# Nanobody design against a Fluviicola heavy-metal-associated domain-containing protein

Target sequence, possibly a single domain of the protein: MKNLLLGLVFAMGTFWVNAQNTASQTNTPTFFAQCMVNVSNQNDLTTLENQLRTIPYVQVVRVDVPTHRLFLITRDISSFTATEFASWMGTYSSSYSCLQIGLQGVDPINPYPFTNCPEN

Starting nanobody (VHH), numbered sequentially along the chain: EVQLVESGGGLVQPGGSLRLSCAASGFTFSSYIMAWYRQAPGKGRELVAGIRTDGGTGYADSVKGRFTISRDNAKNTLYLQMNSLRPEDTAVYYCAAIERLGGGSVDLGAYWGQGTLVTVSS

Predicted structure:
């Protein structure tokens, strides 16, 4: 039970999540990933987005229906690999291409449409 | 063994300047993305600035124009020049080294220093 302390220093963390268990202030970077999702049924895009939102290490995710572009930002992990991304994709782990993983805020995010993608 | 040791933190008045350094050892410094993160009390950590192996930089919006990241690969040292400091810059500042593992997909893993405290207060 990780608790939380805190984070509270001093003053007043009254509304904080310490309350929420919070206070785990880990020093982890924020990574991003993006890819094309190669499915023909657009309901799969929504299912995938909802699946990814259940992963605790996913801070933000969007799967854009018109373009099939997935973009996510991580939290609370100290490394991020293509193997880990594939495991989060679950049954869609063979259904994407043009994966880019990078350090959020430091690596440029490749613009859509993606070109010169390695074959996955 | 990878080591990152930050220094240069301290107490400074609003409007002042500090320069942080991070001495790195145990890896080929020039091959890593280097970054500064900070964590204020009761908050999560946030990126302050990063510098890639090709020299490209990124900054959090809250510090753009006031902070400058740089690296000296010959000295294995990362720097953060912090000017026009504000009370909200008060935090522990951490140096991070991020390995890019190559291949078609990019795998990243980070190493961290122990942090140096910066306090900005009148």
């Amino acid at each position: 039970m990780k608790n939380l302390l805190l984070g509270l220093v001093f003053a007043m963390g009254t509304f904080w999540v310490n309350a929420q268990n919070t206070a785990s202030q880990t020093n982890t970077p924020t990574f991003f990933a993006q890819c094309m999702v190669n499915v023909s049924n657009q309901n799969d895009l929504t299912t995938l987005e909802n699946q990814l939102r259940t992963i605790p290490y996913v801070q933000v995710v969007r799967v854009d229906v018109p373009t099939h572009r997935l973009f996510l930002i991580t939290r609370d992990i100290s490394s991020f690999t293509a193997t880990e991304f594939a495991s989060w994709m679950g049954t869609y782990s063979s259904s994407y291409s043009c994966l880019q993983i990078g350090l959020q805020g430091v690596d440029p995010i490749n613009p859509y449409p993606f070109t010169n993608c390695p074959e996955n | 063994e990878v080591q990152l040791v930050e220094s240069g933190g301290g107490l400074v008045q609003p409007g002042g300047s500090l320069r942080l350094s991070c001495a790195a050892s145990g890896f080929t410094f020039s091959s890593y993305i280097m970054a500064w993160y900070r964590q204020a009390p009761g908050k999560g950590r946030e990126l302050v600035a990063g510098i890639r192996t090709d020299g490209g930089t990124g900054y959090a919006d809250s510090v753009k124009g006031r902070f400058t990241i740089s690296r000296d690969n010959a000295k294995n040292t990362l720097y953060l020049q912090m000017n026009s400091l504000r009370p909200e810059d008060t935090a522990v500042y951490y140096c991070a080294a991020i390995e890019r593992l190559g291949g078609g997909s990019v795998d990243l893993g980070a190493y961290w220093g122990q942090g140096t405290l910066v306090t900005v207060s009148s």

All structures and changes in binding described here came from computation, not measurement.

## CDR2 and the CDR3 backbone pairing

Round 1 introduced G58Y/Y59F in CDR2, where both original residues only grazed target G105. Predicted affinity decreased sharply, and the nanobody could not be placed reliably. A ring replacing glycine may have crowded the target loop, but its effect could not be separated from the loss of the Y59 hydroxyl.

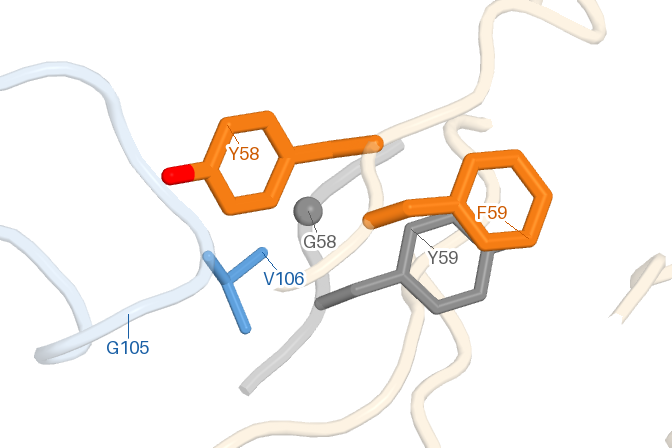
G58Y/Y59F near target G105 and V106, with old side chains in gray, new ones in orange and target residues in blue. Dashes in these pictures mark polar contacts in a single prediction; the text goes by what most predictions agree on, which may be fewer bonds.

Round 2 tried G109L in CDR3, at a glycine that lightly touched target S78 and S79. The variant was predicted to bind much more weakly than the starting design. It adopted a different pose, with a backbone hydrogen bond from L109 to target R69. Leucine may have been a poor fit beside the two small, polar serines.

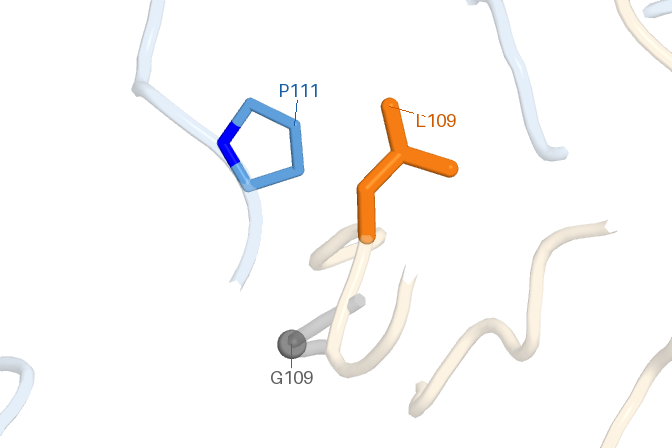
G109L with target P111, the old binder laid onto the new pose.

Round 3 combined R52H/V106L. In CDR2, R52 had rested against target V106, D107 and P108, while the binder's own V106, in CDR3, had brushed target F80 and I101. The pair came out far behind in the prediction. No dependable binding mode emerged; histidine may have been too short to replace arginine along the target loop, though the leucine could also have contributed.

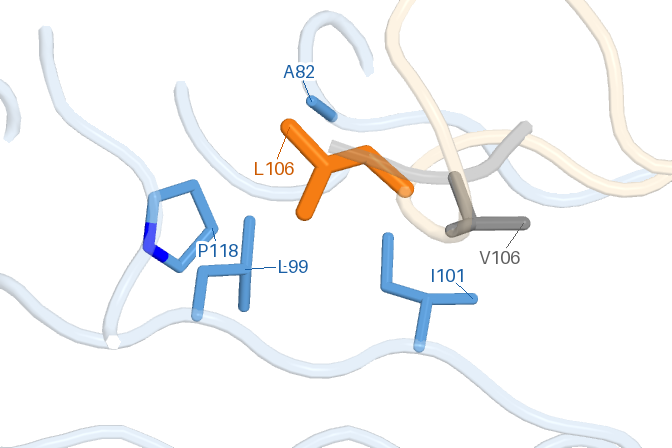
Binder V106L among target A82, L99, I101 and P118.

In round 4, G58N/E99A changed the glycine beside target G105 and a CDR3 glutamate with no persistent target contact. This was expected to reduce affinity greatly. The pose shifted and N58 lay against target V106, a new contact that did not explain the decline. Either the glycine or the glutamate may have helped shape its own loop.

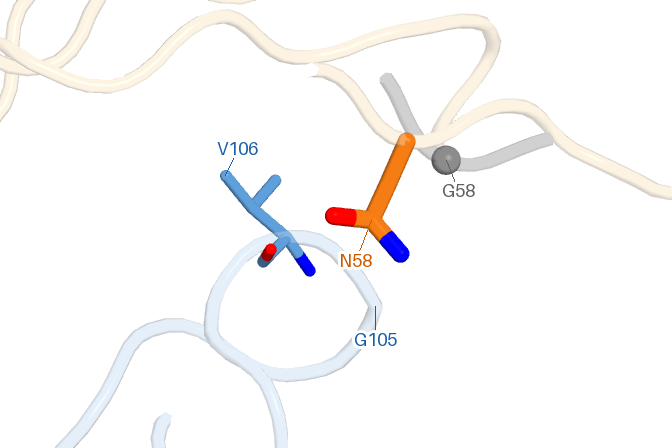
G58N beside target G105 and V106.

Round 5 tested L108W in CDR3. The leucine had nestled against target F31 and G102, with its backbone hydrogen-bonded to that of target F80. The mutation was predicted to impair binding severely, and the placement of the nanobody became uncertain. The indole was probably too large to fit while the two backbones stayed paired. The starting design remained the current lead.

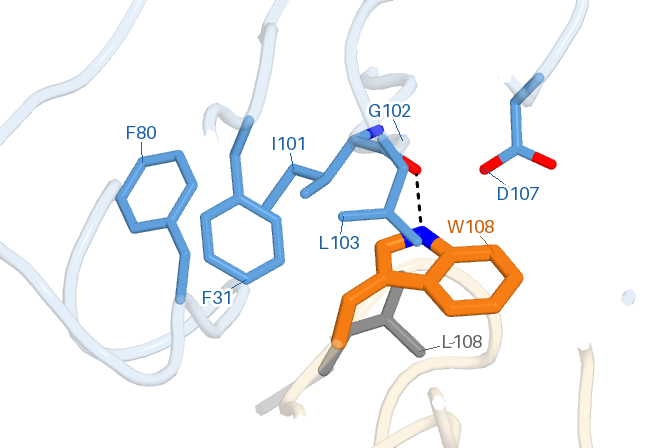
L108W with target F31, F80, I101, G102 and L103.

Round 6 changed the flanking positions with D107L/G109N. Binder D107 had leaned on target T81 and hydrogen-bonded to the backbone of target A82, while G109 had skimmed target S78 and S79. Predicted affinity increased, and this variant became the current lead.

The modelled contacts did not account for the gain. L107 only brushed target S79 and F80, N109 stayed loosely beside the serines, and framework W112 lost its contact with target P29. Removing a charge may have made this stretch easier to bury, but neither mutation was tested alone.

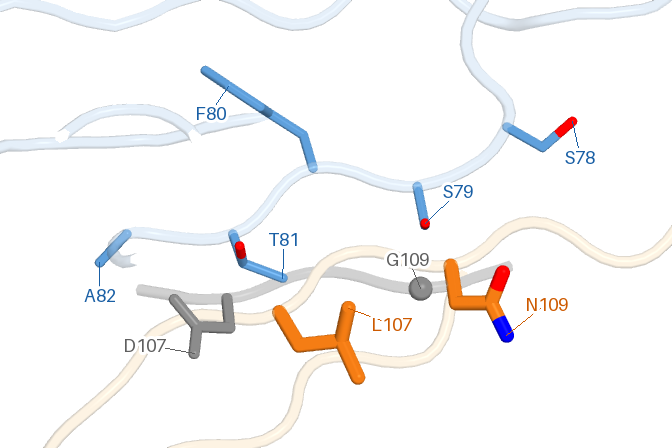
D107L/G109N alongside target S78, S79, F80, T81 and A82.

Round 7 added V106K, replacing a binder valine in marginal contact with target F80, T81 and I101. The variant was predicted to bind more tightly and became the current lead, carrying all three mutations. K106 lay against target T81, and N109 settled onto target S78. The long lysine chain could plausibly cover the threonine while leaving its charge in water.

In this model, L107 sat against target F31, I101 and G102 and paired with the backbone of target F80, much as L108 had at the start. This part of CDR3 had apparently slipped by one residue relative to the starting design.

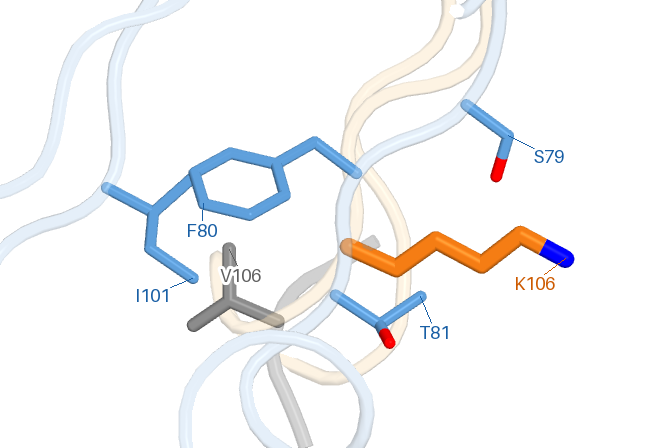
Binder V106K next to target S79, F80, T81 and I101.

## The target loop around D107 and the flanks of CDR3

Round 8 made G50D/L108Y. In the current lead, G50 of CDR2 had only a glancing contact with target V106, as did L108 with target S78 and S79. Predicted affinity fell steeply, and the model settled on no reliable complex. A carboxylate beside a hydrophobic valine could have been costly, as could a bulkier ring in the paired stretch of CDR3.

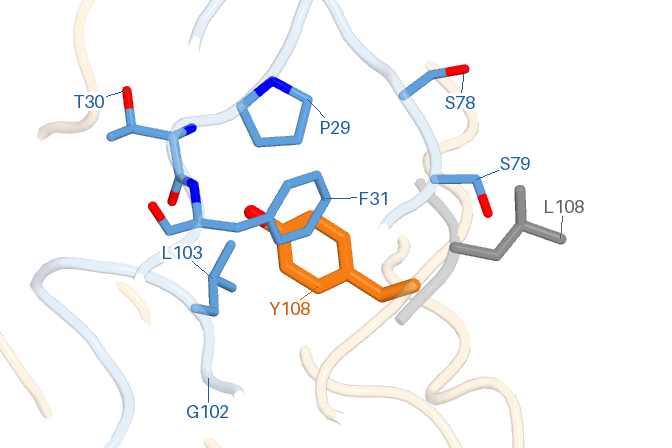
L108Y laid onto the earlier design's pose, with target residues including P29, F31, S78 and S79.

Round 9 tested R52A alone. The arginine had hydrogen-bonded to the backbone of target V106 and stretched across target D107 and P108. Its removal was expected to reduce affinity substantially. The variant had no well-defined position on the target, suggesting that the long side chain and its hydrogen bond had anchored CDR2 to this loop.

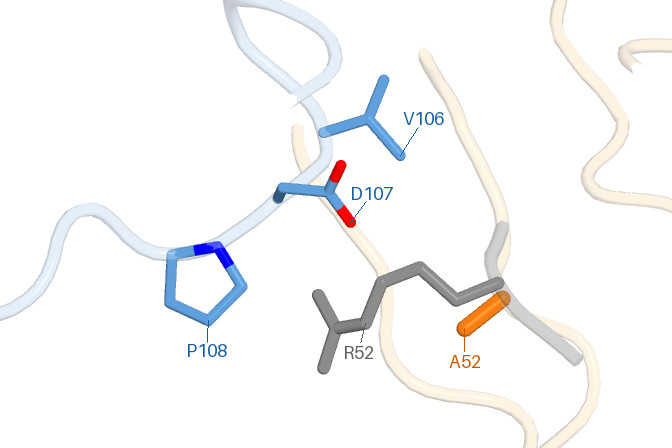
R52A laid onto the earlier design's pose, beside target V106, D107 and P108.

In round 10, N109W replaced an asparagine that contacted target P29 and S78 and shared a backbone hydrogen bond with that serine. It came out well behind the current lead in the prediction. In a shifted pose, W109 lay on target T28 and P29 without the bond to S78, and binder W112 lost its hydrogen bond to target N27 and its contact with T28. Together with G109L, this suggested that large hydrophobic residues here pushed CDR3 out of alignment.

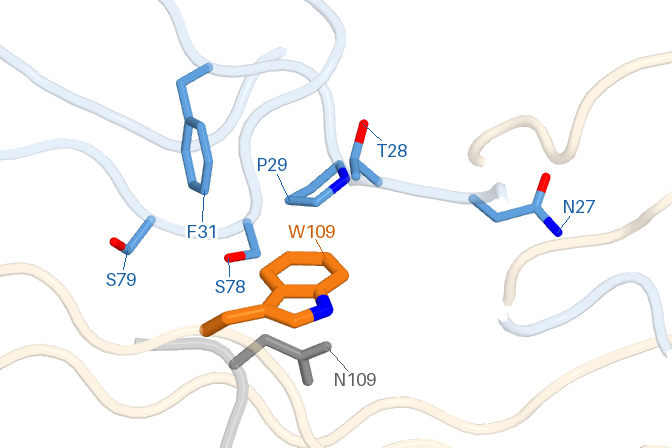
N109W with target N27, T28, P29, F31, S78 and S79.

Round 11 introduced R52H by itself, at the arginine spanning target V106 to P108. Binding was predicted to be much weaker, and no trustworthy arrangement was found. Although histidine can form hydrogen bonds, it is shorter than arginine and mostly neutral, so it probably suited this acidic loop poorly. The same mutation could therefore have been enough to explain round 3.

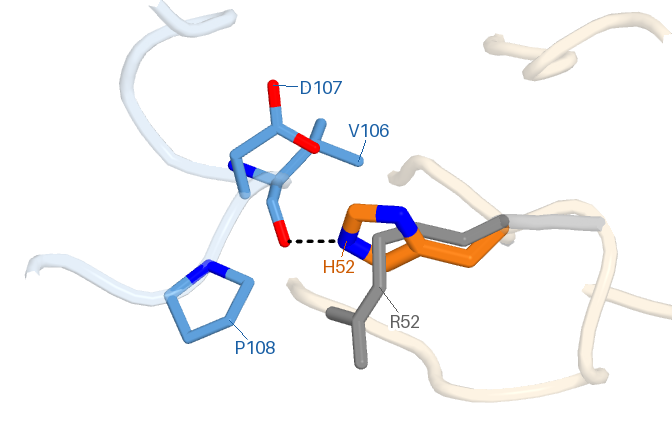
R52H facing target V106, D107 and P108.

Round 12 paired R100G/S105F in CDR3. R100 had formed a salt bridge with target D107, and S105 a backbone-to-backbone hydrogen bond with target A82. Together the mutations were predicted to impair binding greatly, leaving the complex poorly defined. Glycine could not supply the charge and may have loosened the loop, while phenylalanine may have obstructed the backbone pairing; their shares were unresolved.

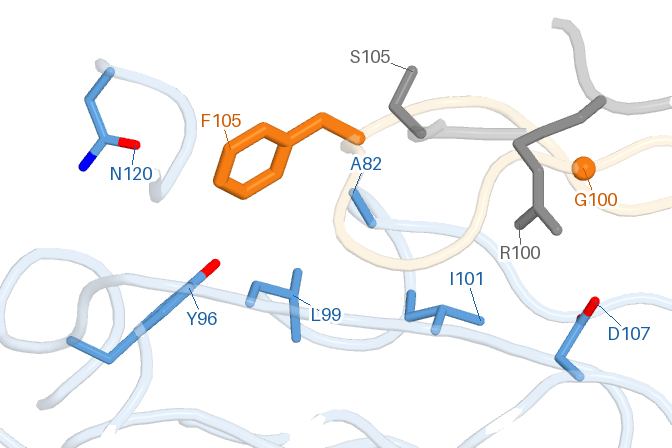
R100G/S105F with target residues including A82, L99, I101 and D107.

Round 13 altered only the salt-bridge partner of target D107, through R100Y. A large decrease in predicted affinity followed. Y100 made no lasting target contact, and the pose moved. Binder R52 took over the salt bridge but gave up its bond to the target V106 backbone. Binder A110 engaged target P29 and S78, while S105 lost its bond to target A82 and K106 left target T81. The charge at position 100 thus seemed to help hold both loops in place.

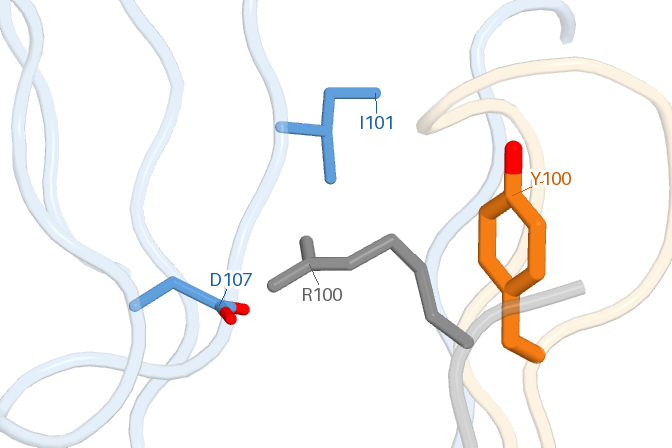
R100Y near target I101 and D107.

## The hydrophobic patch at target F31 and L103, and its rim

Round 14 brought in I98F/L107F, both in CDR3. I98 had rested on target L103, and L107 on target F31, I101 and G102. The variant came out behind in the prediction. Both rings kept the old contacts, with F98 also reaching target P29 and F107 reaching target L103. However, binder N109 lost its hold on target P29 and S78, including the backbone bond, so the added bulk may have displaced a more useful neighbor.

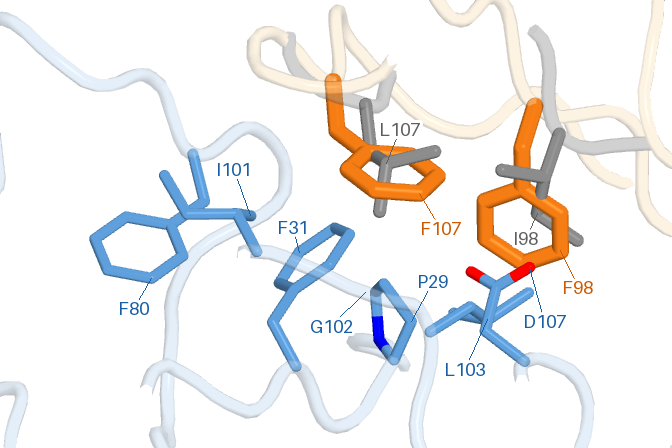
I98F/L107F with target P29, F31, F80, I101, G102 and L103.

Round 15 tried I98V, trimming a carbon from the side chain that met target L103. This was expected to reduce affinity. V98 still touched that leucine, while contact with target P29 passed from binder N109 to A110. The contacts offered little explanation, though valine may have filled the space less completely.

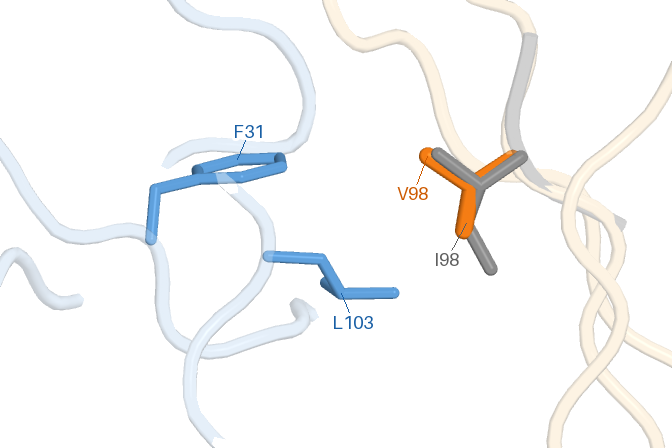
I98V beside target F31 and L103.

Round 16 made K106D/L107D, replacing the lysine on target T81 and the leucine on the target F31 patch. The variant was predicted to bind far more weakly. The pose shifted, and D106 only grazed target I101. Binder D107 returned to target T81 and A82, and L108 to target F31 and the F80 backbone, as in the starting design. Hydrogen bonds from binder R45 to target N27 and binder S105 to target A82 were lost, as was the contact of N109 with target P29. The return suggested that aspartate at 107 avoided the hydrophobic patch, although the charge reversal at 106 may also have mattered.

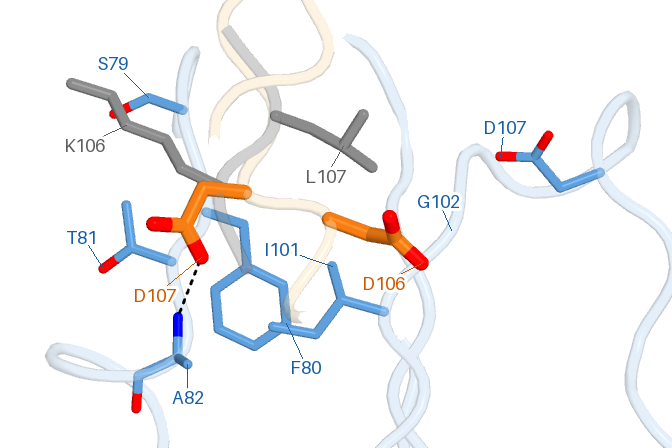
K106D/L107D with target residues including F80, T81, A82, I101 and G102.

Round 17 applied R52K/R100Y to the two arginines that met target D107, one lying across it and the other forming the salt bridge. Predicted affinity dropped far below that of the current lead, and the binding geometry was left in doubt. R100Y had already been very costly alone, so this round could not show whether lysine was acceptable at position 52.

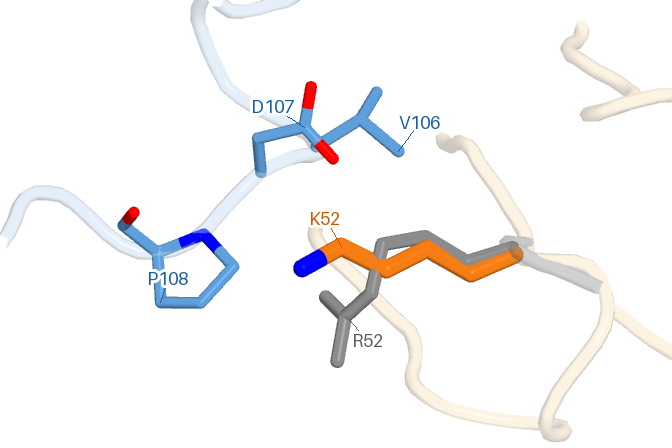
R52K laid onto the earlier design's pose, near target V106, D107 and P108.

## The whole interface

The best design was the lead from round 7, V106K/D107L/G109N. It was predicted to bind far more tightly than the starting nanobody, and its interface was modelled with confidence.

Final sequence: EVQLVESGGGLVQPGGSLRLSCAASGFTFSSYIMAWYRQAPGKGRELVAGIRTDGGTGYADSVKGRFTISRDNAKNTLYLQMNSLRPEDTAVYYCAAIERLGGGSKLLNAYWGQGTLVTVSS

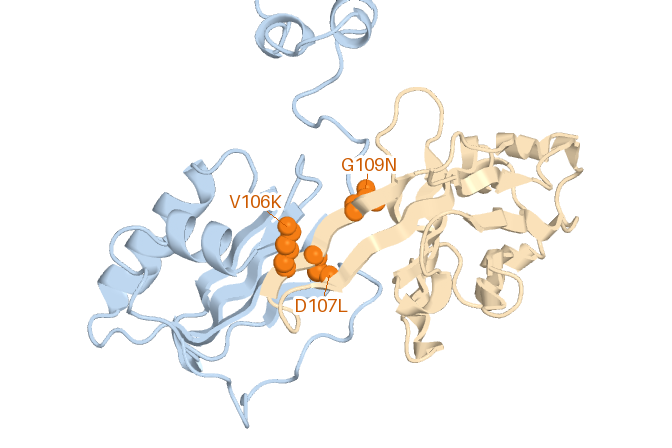
The final complex, with the target in pale blue, the binder in pale orange and the side chains changed from the start as orange spheres.

The predictions favored a CDR3 whose backbone paired with target A82, F80 and S78 through binder positions 105, 107 and 109. The preferred combination was a long lysine at 106 over target T81, an aliphatic leucine at 107 on target F31, I101 and G102, and a compact, polar asparagine at 109, although the last two were introduced only together. Isoleucine at 98 was the best residue tried against target L103.

They also favored arginine at both 52 and 100, one reaching the backbone of the target loop and the other pairing with target D107. Framework residues, which were never varied, completed the interface: Y37 on target P29, R45 and W112 around target N27, and L47 on target G105 and V106.

The changes to avoid, according to the predictions, were removing the charge of either arginine, shortening I98, making 106 and 107 both acidic, and adding hydrophobic bulk at 108 or 109. Extra contacts from larger side chains were not favored when they came at the expense of the CDR3 backbone pairing.